# A minibinder against a Vibrio DUF4123 protein, mutation by mutation

The target is a DUF4123 domain-containing protein from Vibrio, and the sequence used here may be just one domain of it. The site combines a short stretch of strand, its neighboring loops, and a loop running into a helix near the C-terminus.

Target sequence: MMHADLPDFKPADGELLYLILDGNSIDDIGVNLYALENGVNAVSLYANTALTNLNEISPWVLEFQPDKQPKIFEWVIENQYFDKGFAWLLSSQATLYDIAQHFRQLAVVNSPYMGELIFRLPDARIAYPLLKEHIASGQTRLVGPIRTMYFRQEQQWASLTAPKQSDNTSLYTLTDSDVTILENIATKAFATKLEAHINTYFPNSFENTLQPKAETLIVKAKELGFTTERAVYYYANVIGHLGADFQQNPQHKTITQLVNNPSTQTPEQRIEKAAALAKAFTLGVNHV

The starting binder, 86 residues long: MEGLVLTILKYFDSYNYFVGFIVYAFKEGKQTTYIVTKNGKVFVDGKEVKDEEFLNLLKSLAEKVEKEDKDFRAYFENGKLVIEEL

A model of the two together, with the target as the first chain:
């Protein structure tokens, strides 16, 4: 039975269940939803908003009952979207459009460190840790009209129940705790992308303990002044081509100087050049 | 400000949404990285910078980056600000 794998949840009387899908991770959500079921009530969160130019990666919210949308449910299960953190469930007395409005009003938030930012609360990997902390501390702005939330965590269902709801629509400002949680999420997400990069381009250059190695590379790169994702990718390329001990090899003195020594060139310029030289050395081609 | 070389460029989030500017300040063999927000606030290591002369310089460079959609290097030569495209 397909719904044998669902959480043991029942919305309270007068509440609806909603499925939230991450358009950044799942391709063609709208196409799949409407091909799988007739008459699905679904909303693309960025459509017809200030973020409409990002609609291709928009999160989606839909009214959902596994028995009434069995093909959508099967599609989500077969692709492991709950386990991957690309899907989650919530229940509320609020309508689809009130739920969508809540997420839309939070799509941009204020950061004390960066000004206004895109905020991806519909992403389960963000929502679970943040909403868990906010519920525990009695904060209601991110919870909004939501009462119960269901997340797949480490191959088990976790539920959160918010004792209070809010109809507050003011611009939200991230707290220091929020920023810390988001930074941890972002670091782990980038480490996953970096690991995939390493596996694609350097499958035999790193030992089989890739996740700790990717996180170690990120930390090391930041210590050297390589803080952007692009710069960290180039740093990983240098390591992938030459090995982690390249600085001990006199043949790589120029590359070592580019990596270690700030100059009037940007960190990105320095590390891009270092990566190009490392690649040339591996291919057996010396360019002056 | 003598010996200081600034490089400023647009800064984008992971969705390629423009969120401000990154500034690399190089002086005496050391690099300091600043973030300039869209509203003109300046941060280093998460702490707001309040030196008004430096803030005004970075704000004017940020305006130039946004208007011309180009990256710039800025430095002082004989007390005069020099701005170059990268």
């Amino acid at each position: 039975m397909m719904h044998a794998d669902l959480p043991d949840f029942k919305p309270a009387d007068g509440e609806l269940l909603y499925l939230i899908l991450d358009g950044n991770s799942i391709d063609d959500i709208g196409v799949n939803l409407y091909a799988l079921e007739n008459g699905v009530n679904a909303v693309s969160l960025y459509a017809n908003t200030a973020l409409t130019n990002l609609n291709e990666i928009s999160p989606w919210v839909l009214e959902f009952q596994p028995d009434k949308q069995p093909k959508i449910f099967e599609w989500v299960i077969e692709n492991q979207y709950f386990d991957k953190g690309f899907a989650w469930l919530l229940s509320s007395q609020a309508t689809l459009y009130d739920i969508a409005q809540h997420f839309r009003q939070l799509a941009v938030v204020n950061s004390p460190y960066m000004g206004e930012l895109i905020f991806r609360l519909p992403d389960a990997r963000i929502a679970y840790p943040l909403l868990k902390e906010h519920i525990a501390s009695g904060q209601t702005r991110l919870v909004g009209p939501i009462r119960t939330m269901y997340f797949r965590q480490e191959q088990q269902w976790a539920s959160l129940t918010a004792p209070k709801q809010s109809d507050n629509t003011s611009l939200y400002t991230l707290t220091d705790s929020d920023v810390t949680i988001l930074e941890n999420i972002a670091t782990k997400a980038f480490a996953t992308k970096l690991e995939a990069h390493i596996n694609t381009y350097f499958p035999n250059s790193f030992e089989n303990t890739l996740q700790p190695k990717a996180e170690t590379l990120i930390v090391k790169a930041k210590e050297l002044g390589f803080t952007t994702e692009r710069a960290v990718y180039y740093y990983a390329n240098v390591i992938g081509h030459l090995g982690a001990d390249f600085q001990q090899n006199p043949q790589h003195k120029t590359i070592t100087q580019l990596v270690n020594n700030p100059s009037t060139q940007t960190p990105e310029q320095r590390i891009e050049k270092a990566a190009a030289l490392a690649k040339a050395f591996t291919l057996g081609v010396n360019h002056v | 400000m003598e010996g200081l070389v600034l490089t400023i460029l647009k800064y984008f989030d992971s969705y390629n949404y423009f969120v401000g500017f990154i500034v690399y300040a190089f002086k005496e063999g050391k690099q300091t990285t600043y973030i300039v927000t869209k509203n003109g606030k300046v941060f280093v290591d998460g702490k707001e910078v309040k030196d008004e002369e430096f803030l005004n310089l970075l704000k004017s460079l940020a305006e130039k980056v946004e208007k011309e959609d180009k990256d710039f290097r800025a430095y002082f030569e004989n007390g005069k600000l020099v701005i170059e495209e990268l």

All structures and binding effects here come from modelling, and none is an experimental finding.

In the starting model, binder Tyr11, Val19, Ile35, Thr37 and Phe43 lie against the target stretch from Tyr113 to Leu117. A binder loop carrying Tyr15 and Tyr17 reaches target Asn24, Ile57, Ile118 and Arg120. Binder Val5, Thr7, Tyr24, Phe26, Gln31 and Arg73 meet the target segment from Pro262 to Glu268. Each mutant is built on the running best and compared with it.

## The loop between binder strands 1 and 2

Y17P ranks far lower than the starting design in the prediction. Binder Tyr17 sits in the loop and rests against target Ile118, whereas the proline mutant cannot be placed on the target with confidence. Proline removes the aromatic ring, restricts the backbone and has no amide hydrogen to donate. The cause could be lost hydrophobic contact, a distorted loop or both.

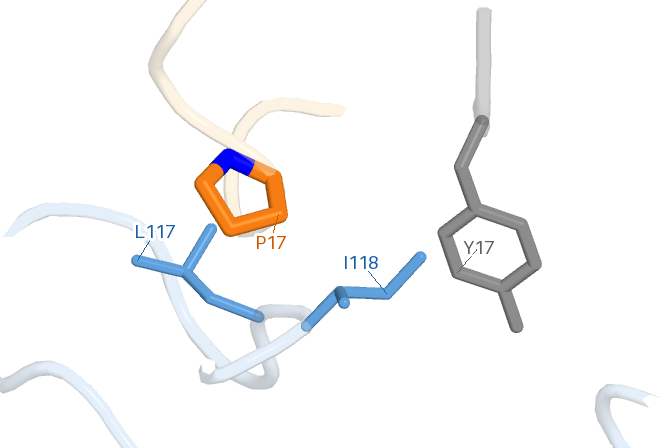
Y17P overlaid on the earlier pose near target Leu117 and Ile118, with the old side chain in gray, the new one in orange and target residues in blue. Each close-up shows one of several predicted models, with close polar atoms joined by dashes; only those that persist from model to model count as bonds in the text.

With F18H+E28K, computed binding goes down sharply. Neither Phe18 nor Glu28, both in binder loops, keeps a steady contact with the target, yet the mutant has no reliable bound pose. The contacts don't explain this. Phe18 might support the loop's shape, or the charge reversal at position 28 might matter, but the two effects cannot be separated.

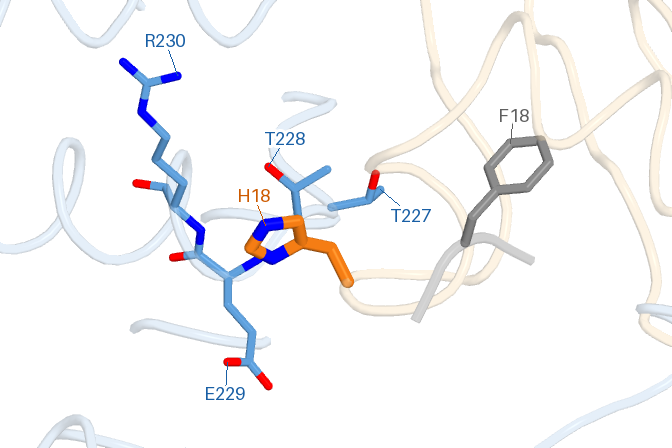
F18H superimposed on the earlier pose, with target Thr227, Thr228, Glu229 and Arg230.

S14E is predicted to bind better and becomes the running best. Binder loop position 14 has no lasting target contact as either serine or glutamate. Elsewhere, binder Tyr24 actually loses its hydrogen bond and packing with target Glu268, so direct contacts don't account for the gain. A longer-range attraction between the new carboxylate and nearby target Arg120 is possible, though no salt bridge is established.

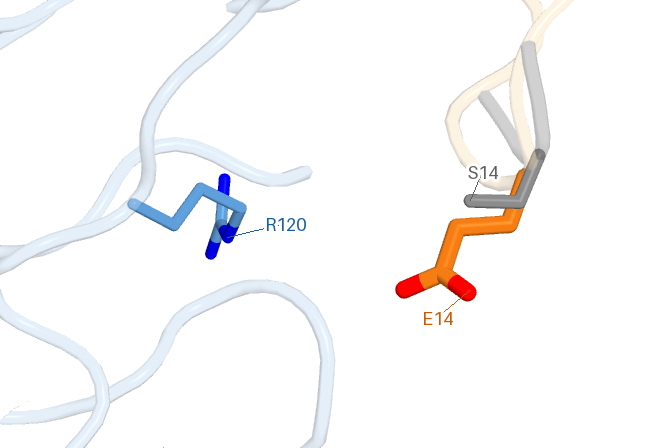
S14E shown with target Arg120.

Y17I+Q31K comes out far behind in the prediction. In the running best, binder Tyr17 lies against target Leu51, Leu117 and Ile118, while binder Gln31, on strand 3, touches target Pro267. The mutant gives no dependable pose. Isoleucine is hydrophobic but may lack the reach of a tyrosine ring, and lysine brings a charge next to a proline. This pair alone doesn't tell us which matters more.

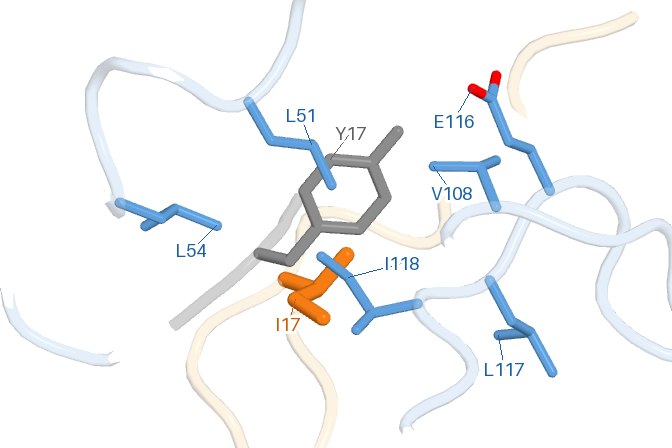
Y17I laid onto the earlier pose among target Leu51, Leu54, Leu117 and Ile118.

## The face of the binder's sheet

Y24F+Q31Y is computed to be strongly unfavorable. Binder Tyr24, on strand 2, covers target Thr266 and Pro267, and binder Gln31 meets the same proline. After the change, the binding pose is uncertain. Aromatic rings often stack well on proline, but a second ring may crowd this spot. The missing hydroxyl at position 24 could also contribute.

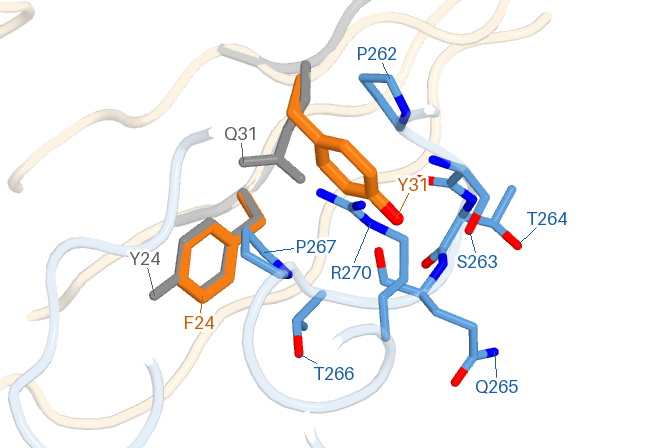
Y24F+Q31Y overlaid on the earlier pose beside the target segment from Pro262 to Pro267 and Arg270.

I35Y leaves computed binding about level, so the running best keeps isoleucine. This position on binder strand 3 contacts target Met114 with either side chain. Methionine is flexible and suits both aliphatic and aromatic neighbors, which may be why the larger ring fits without adding anything.

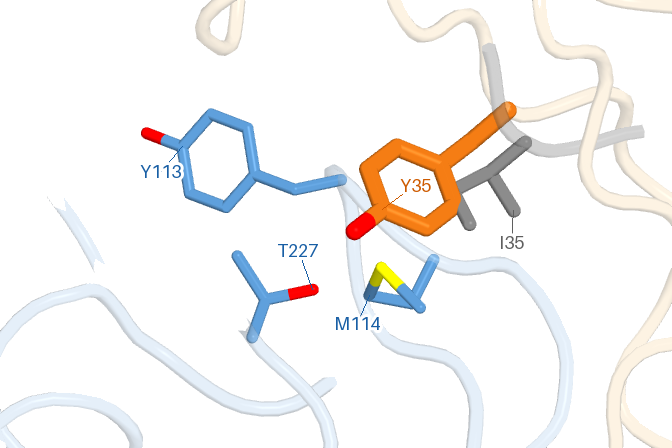
I35Y with target Tyr113, Met114 and Thr227.

F26S is predicted to bind much worse. From binder strand 2, Phe26 spreads across target Pro262, Ser263 and Thr264, and with serine there is no convincing placement of the binder. Although two of those target residues are polar, their backbone and side-chain carbons offer a surface for a flat ring. Serine is probably too small and polar to cover it.

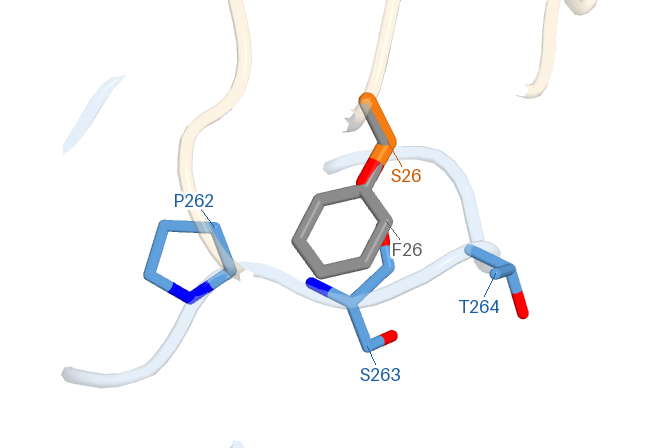
F26S superimposed on the earlier pose at target Pro262, Ser263 and Thr264.

F43L+D69G comes out ahead in the prediction, and both mutations are carried forward. Binder Phe43, on strand 4, touches target Pro112 and Tyr113, while leucine keeps only the Tyr113 contact. Binder loop position 69 has no steady target contact before or after. No added contact explains the improvement. Leucine may fit more comfortably, or glycine may ease a turn in the binder, but neither is tested alone.

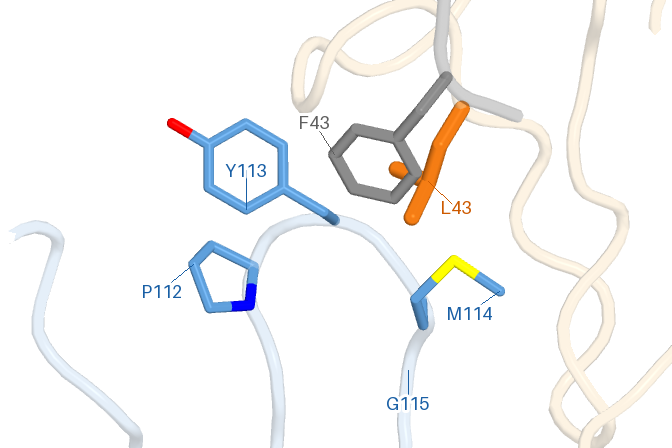
F43L next to target Pro112, Tyr113, Met114 and Gly115.

For Y24W+F26A, the prediction ranks the mutant far lower. Binder Tyr24 on target Thr266 and Pro267, and binder Phe26 on target Pro262 through Thr264, together cover much of that segment. Enlarging one ring and removing the other leaves no trustworthy pose. Given F26S, losing the phenylalanine may be enough, so this says little about tryptophan at position 24.

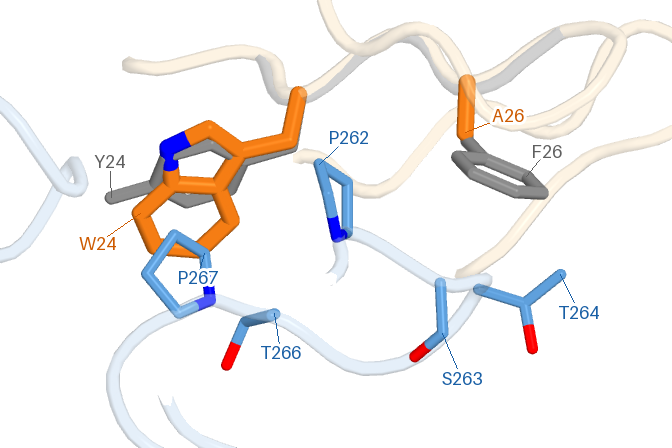
Y24W+F26A laid onto the earlier pose, with target Pro262, Ser263, Thr264, Thr266 and Pro267.

Computed binding also falls steeply with Y11D+Y24G. Binder Tyr11, on strand 1, rests on target Met114, and binder Tyr24 on target Thr266 and Pro267. The model finds no clear way to dock the mutant. Aspartate puts a charge beside a nonpolar side chain, while glycine removes a ring and tends to destabilize strands. Either could be responsible.

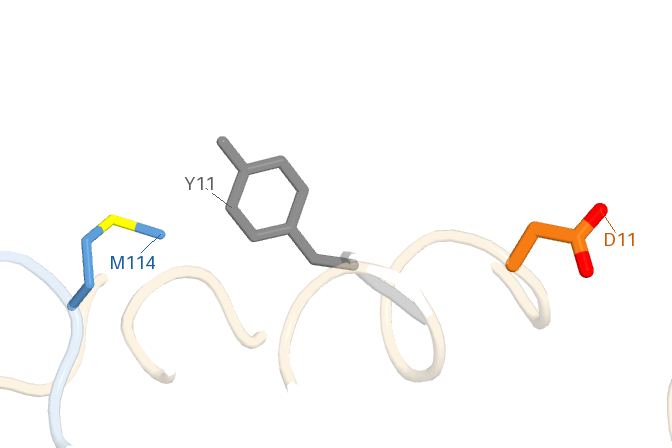
Y11D overlaid on the earlier pose beside target Met114.

T7S+F26M is computed to be highly unfavorable. Binder Thr7, on strand 1, sits against target Thr266, whereas serine only grazes Thr264 and Thr266. Methionine at binder position 26 keeps the phenylalanine's contacts with target Pro262 and Ser263 but loses Thr264. The pose survives, and both mutations look conservative. However, both thin the packing on the same short segment, which plausibly explains their joint cost.

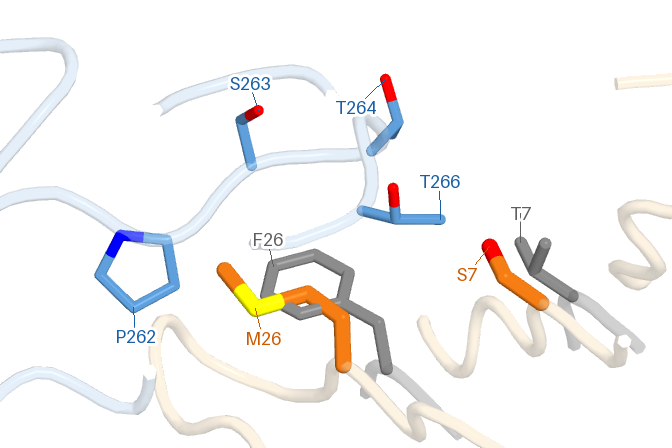
T7S+F26M with target Pro262, Ser263, Thr264 and Thr266.

## Binder contacts around target Arg120, Pro267, Met114 and Thr266

Y15T lands far behind the running best in the prediction. Binder Tyr15 extends from its loop to target Asn24, Ile57, Ile118 and Arg120, and the threonine mutant has no well-defined pose. Tyrosine suits such a mixed pocket because its ring can lie against both isoleucine and arginine while its hydroxyl tolerates polar neighbors. Threonine keeps a hydroxyl but is likely too short to span the pocket.

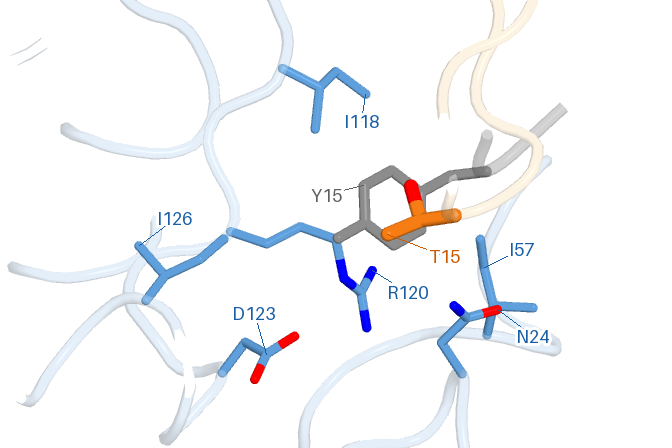
Y15T with target Asn24, Ile57, Ile118 and Arg120.

Q31K, now by itself, is predicted to bind far worse. Binder Gln31 at this stage contacts target Pro262 and Pro267, and with lysine the complex is no longer modelled with confidence. A neutral amide may sit beside these prolines more easily than a charge, particularly with target Arg270 nearby. Q31K could therefore account for the earlier Y17I+Q31K result, leaving the effect of Y17I unresolved.

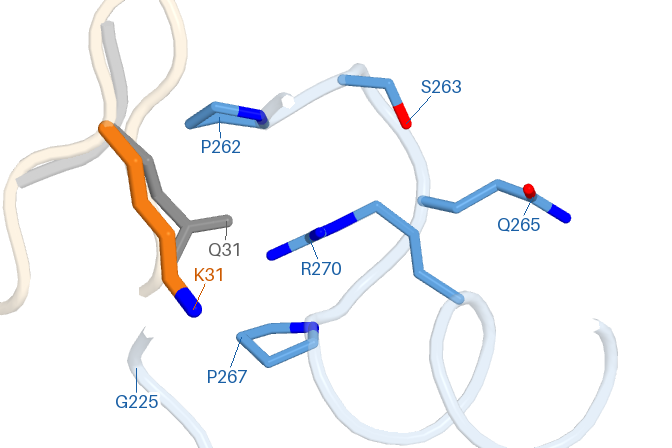
Q31K superimposed on the earlier pose near target Pro262, Gln265, Pro267 and Arg270.

With Y11W+R73Q, computed binding goes up, making this mutant the running best. Tryptophan at binder position 11 keeps the tyrosine's contact with target Met114 and also reaches Thr228. On binder strand 5, Arg73 has only glancing contact with target Thr264 and Gln269 by this point. Glutamine forms a hydrogen bond to the Thr264 backbone, as arginine does in the starting model. The broader ring and the recovered hydrogen bond are both plausible contributors, and the credit cannot be divided.

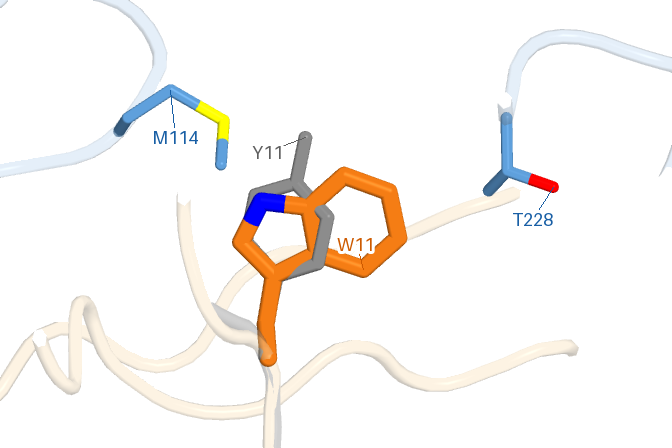
Y11W with target Met114 and Thr228.

T7I ranks much lower in the prediction. Binder Thr7 contacts target Thr266, but the isoleucine mutant yields no credible pose. Isoleucine has threonine's branching with extra bulk and no hydroxyl, so it may be too large or too nonpolar here. Together with the weaker contact made by serine, this suggests a close fit, although T7S is only seen alongside F26M.

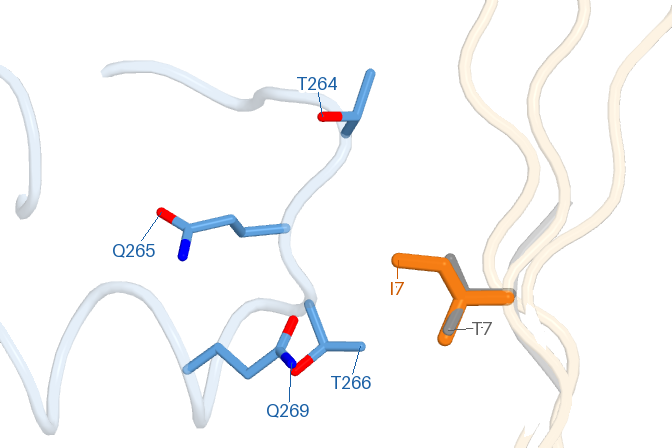
T7I laid onto the earlier pose by target Thr264, Gln265, Thr266 and Gln269.

## The resulting complex

The best design overall carries Y11W+S14E+F43L+D69G+R73Q. It ranks far higher than the start in predicted binding, and its interface is modelled with confidence.

Final sequence: MEGLVLTILKWFDEYNYFVGFIVYAFKEGKQTTYIVTKNGKVLVDGKEVKDEEFLNLLKSLAEKVEKEGKDFQAYFENGKLVIEEL

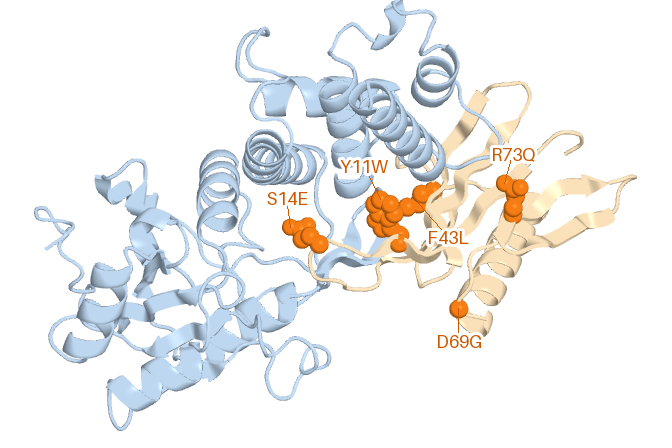
The whole final complex, with the target in pale blue, the binder in pale orange and the side chains that differ from the start as orange spheres.

## What this target wants from a binder

The predictions favor aromatic coverage across the site. In the binder loop, that means Tyr15 against target Asn24, Ile57, Ile118 and Arg120, and Tyr17 against target Leu51, Leu54, Leu117 and Ile118.

Along target Pro262 to Pro267, they favor binder Phe26 for broad packing, Thr7 for a compact fit and neutral Gln31 beside the prolines. Tyr24 also looks worth keeping, though it is never changed alone. Binder Val5 packs against target Thr264, and Gln73 supplies a hydrogen bond to its backbone.

Around target Tyr113 and Met114, the models allow more variety among hydrophobic side chains. Binder position 35 accepts isoleucine or tyrosine, and Trp11 and Leu43 each arrive in a favorable pair. Glu14 is also favored, despite having no steady target contact.

The clearest things to avoid, according to the predictions, are small polar replacements for binder Tyr15 or Phe26, proline at position 17, lysine at 31 and isoleucine at 7. The F18H+E28K result also calls for care with binder residues that make no steady contact with the target.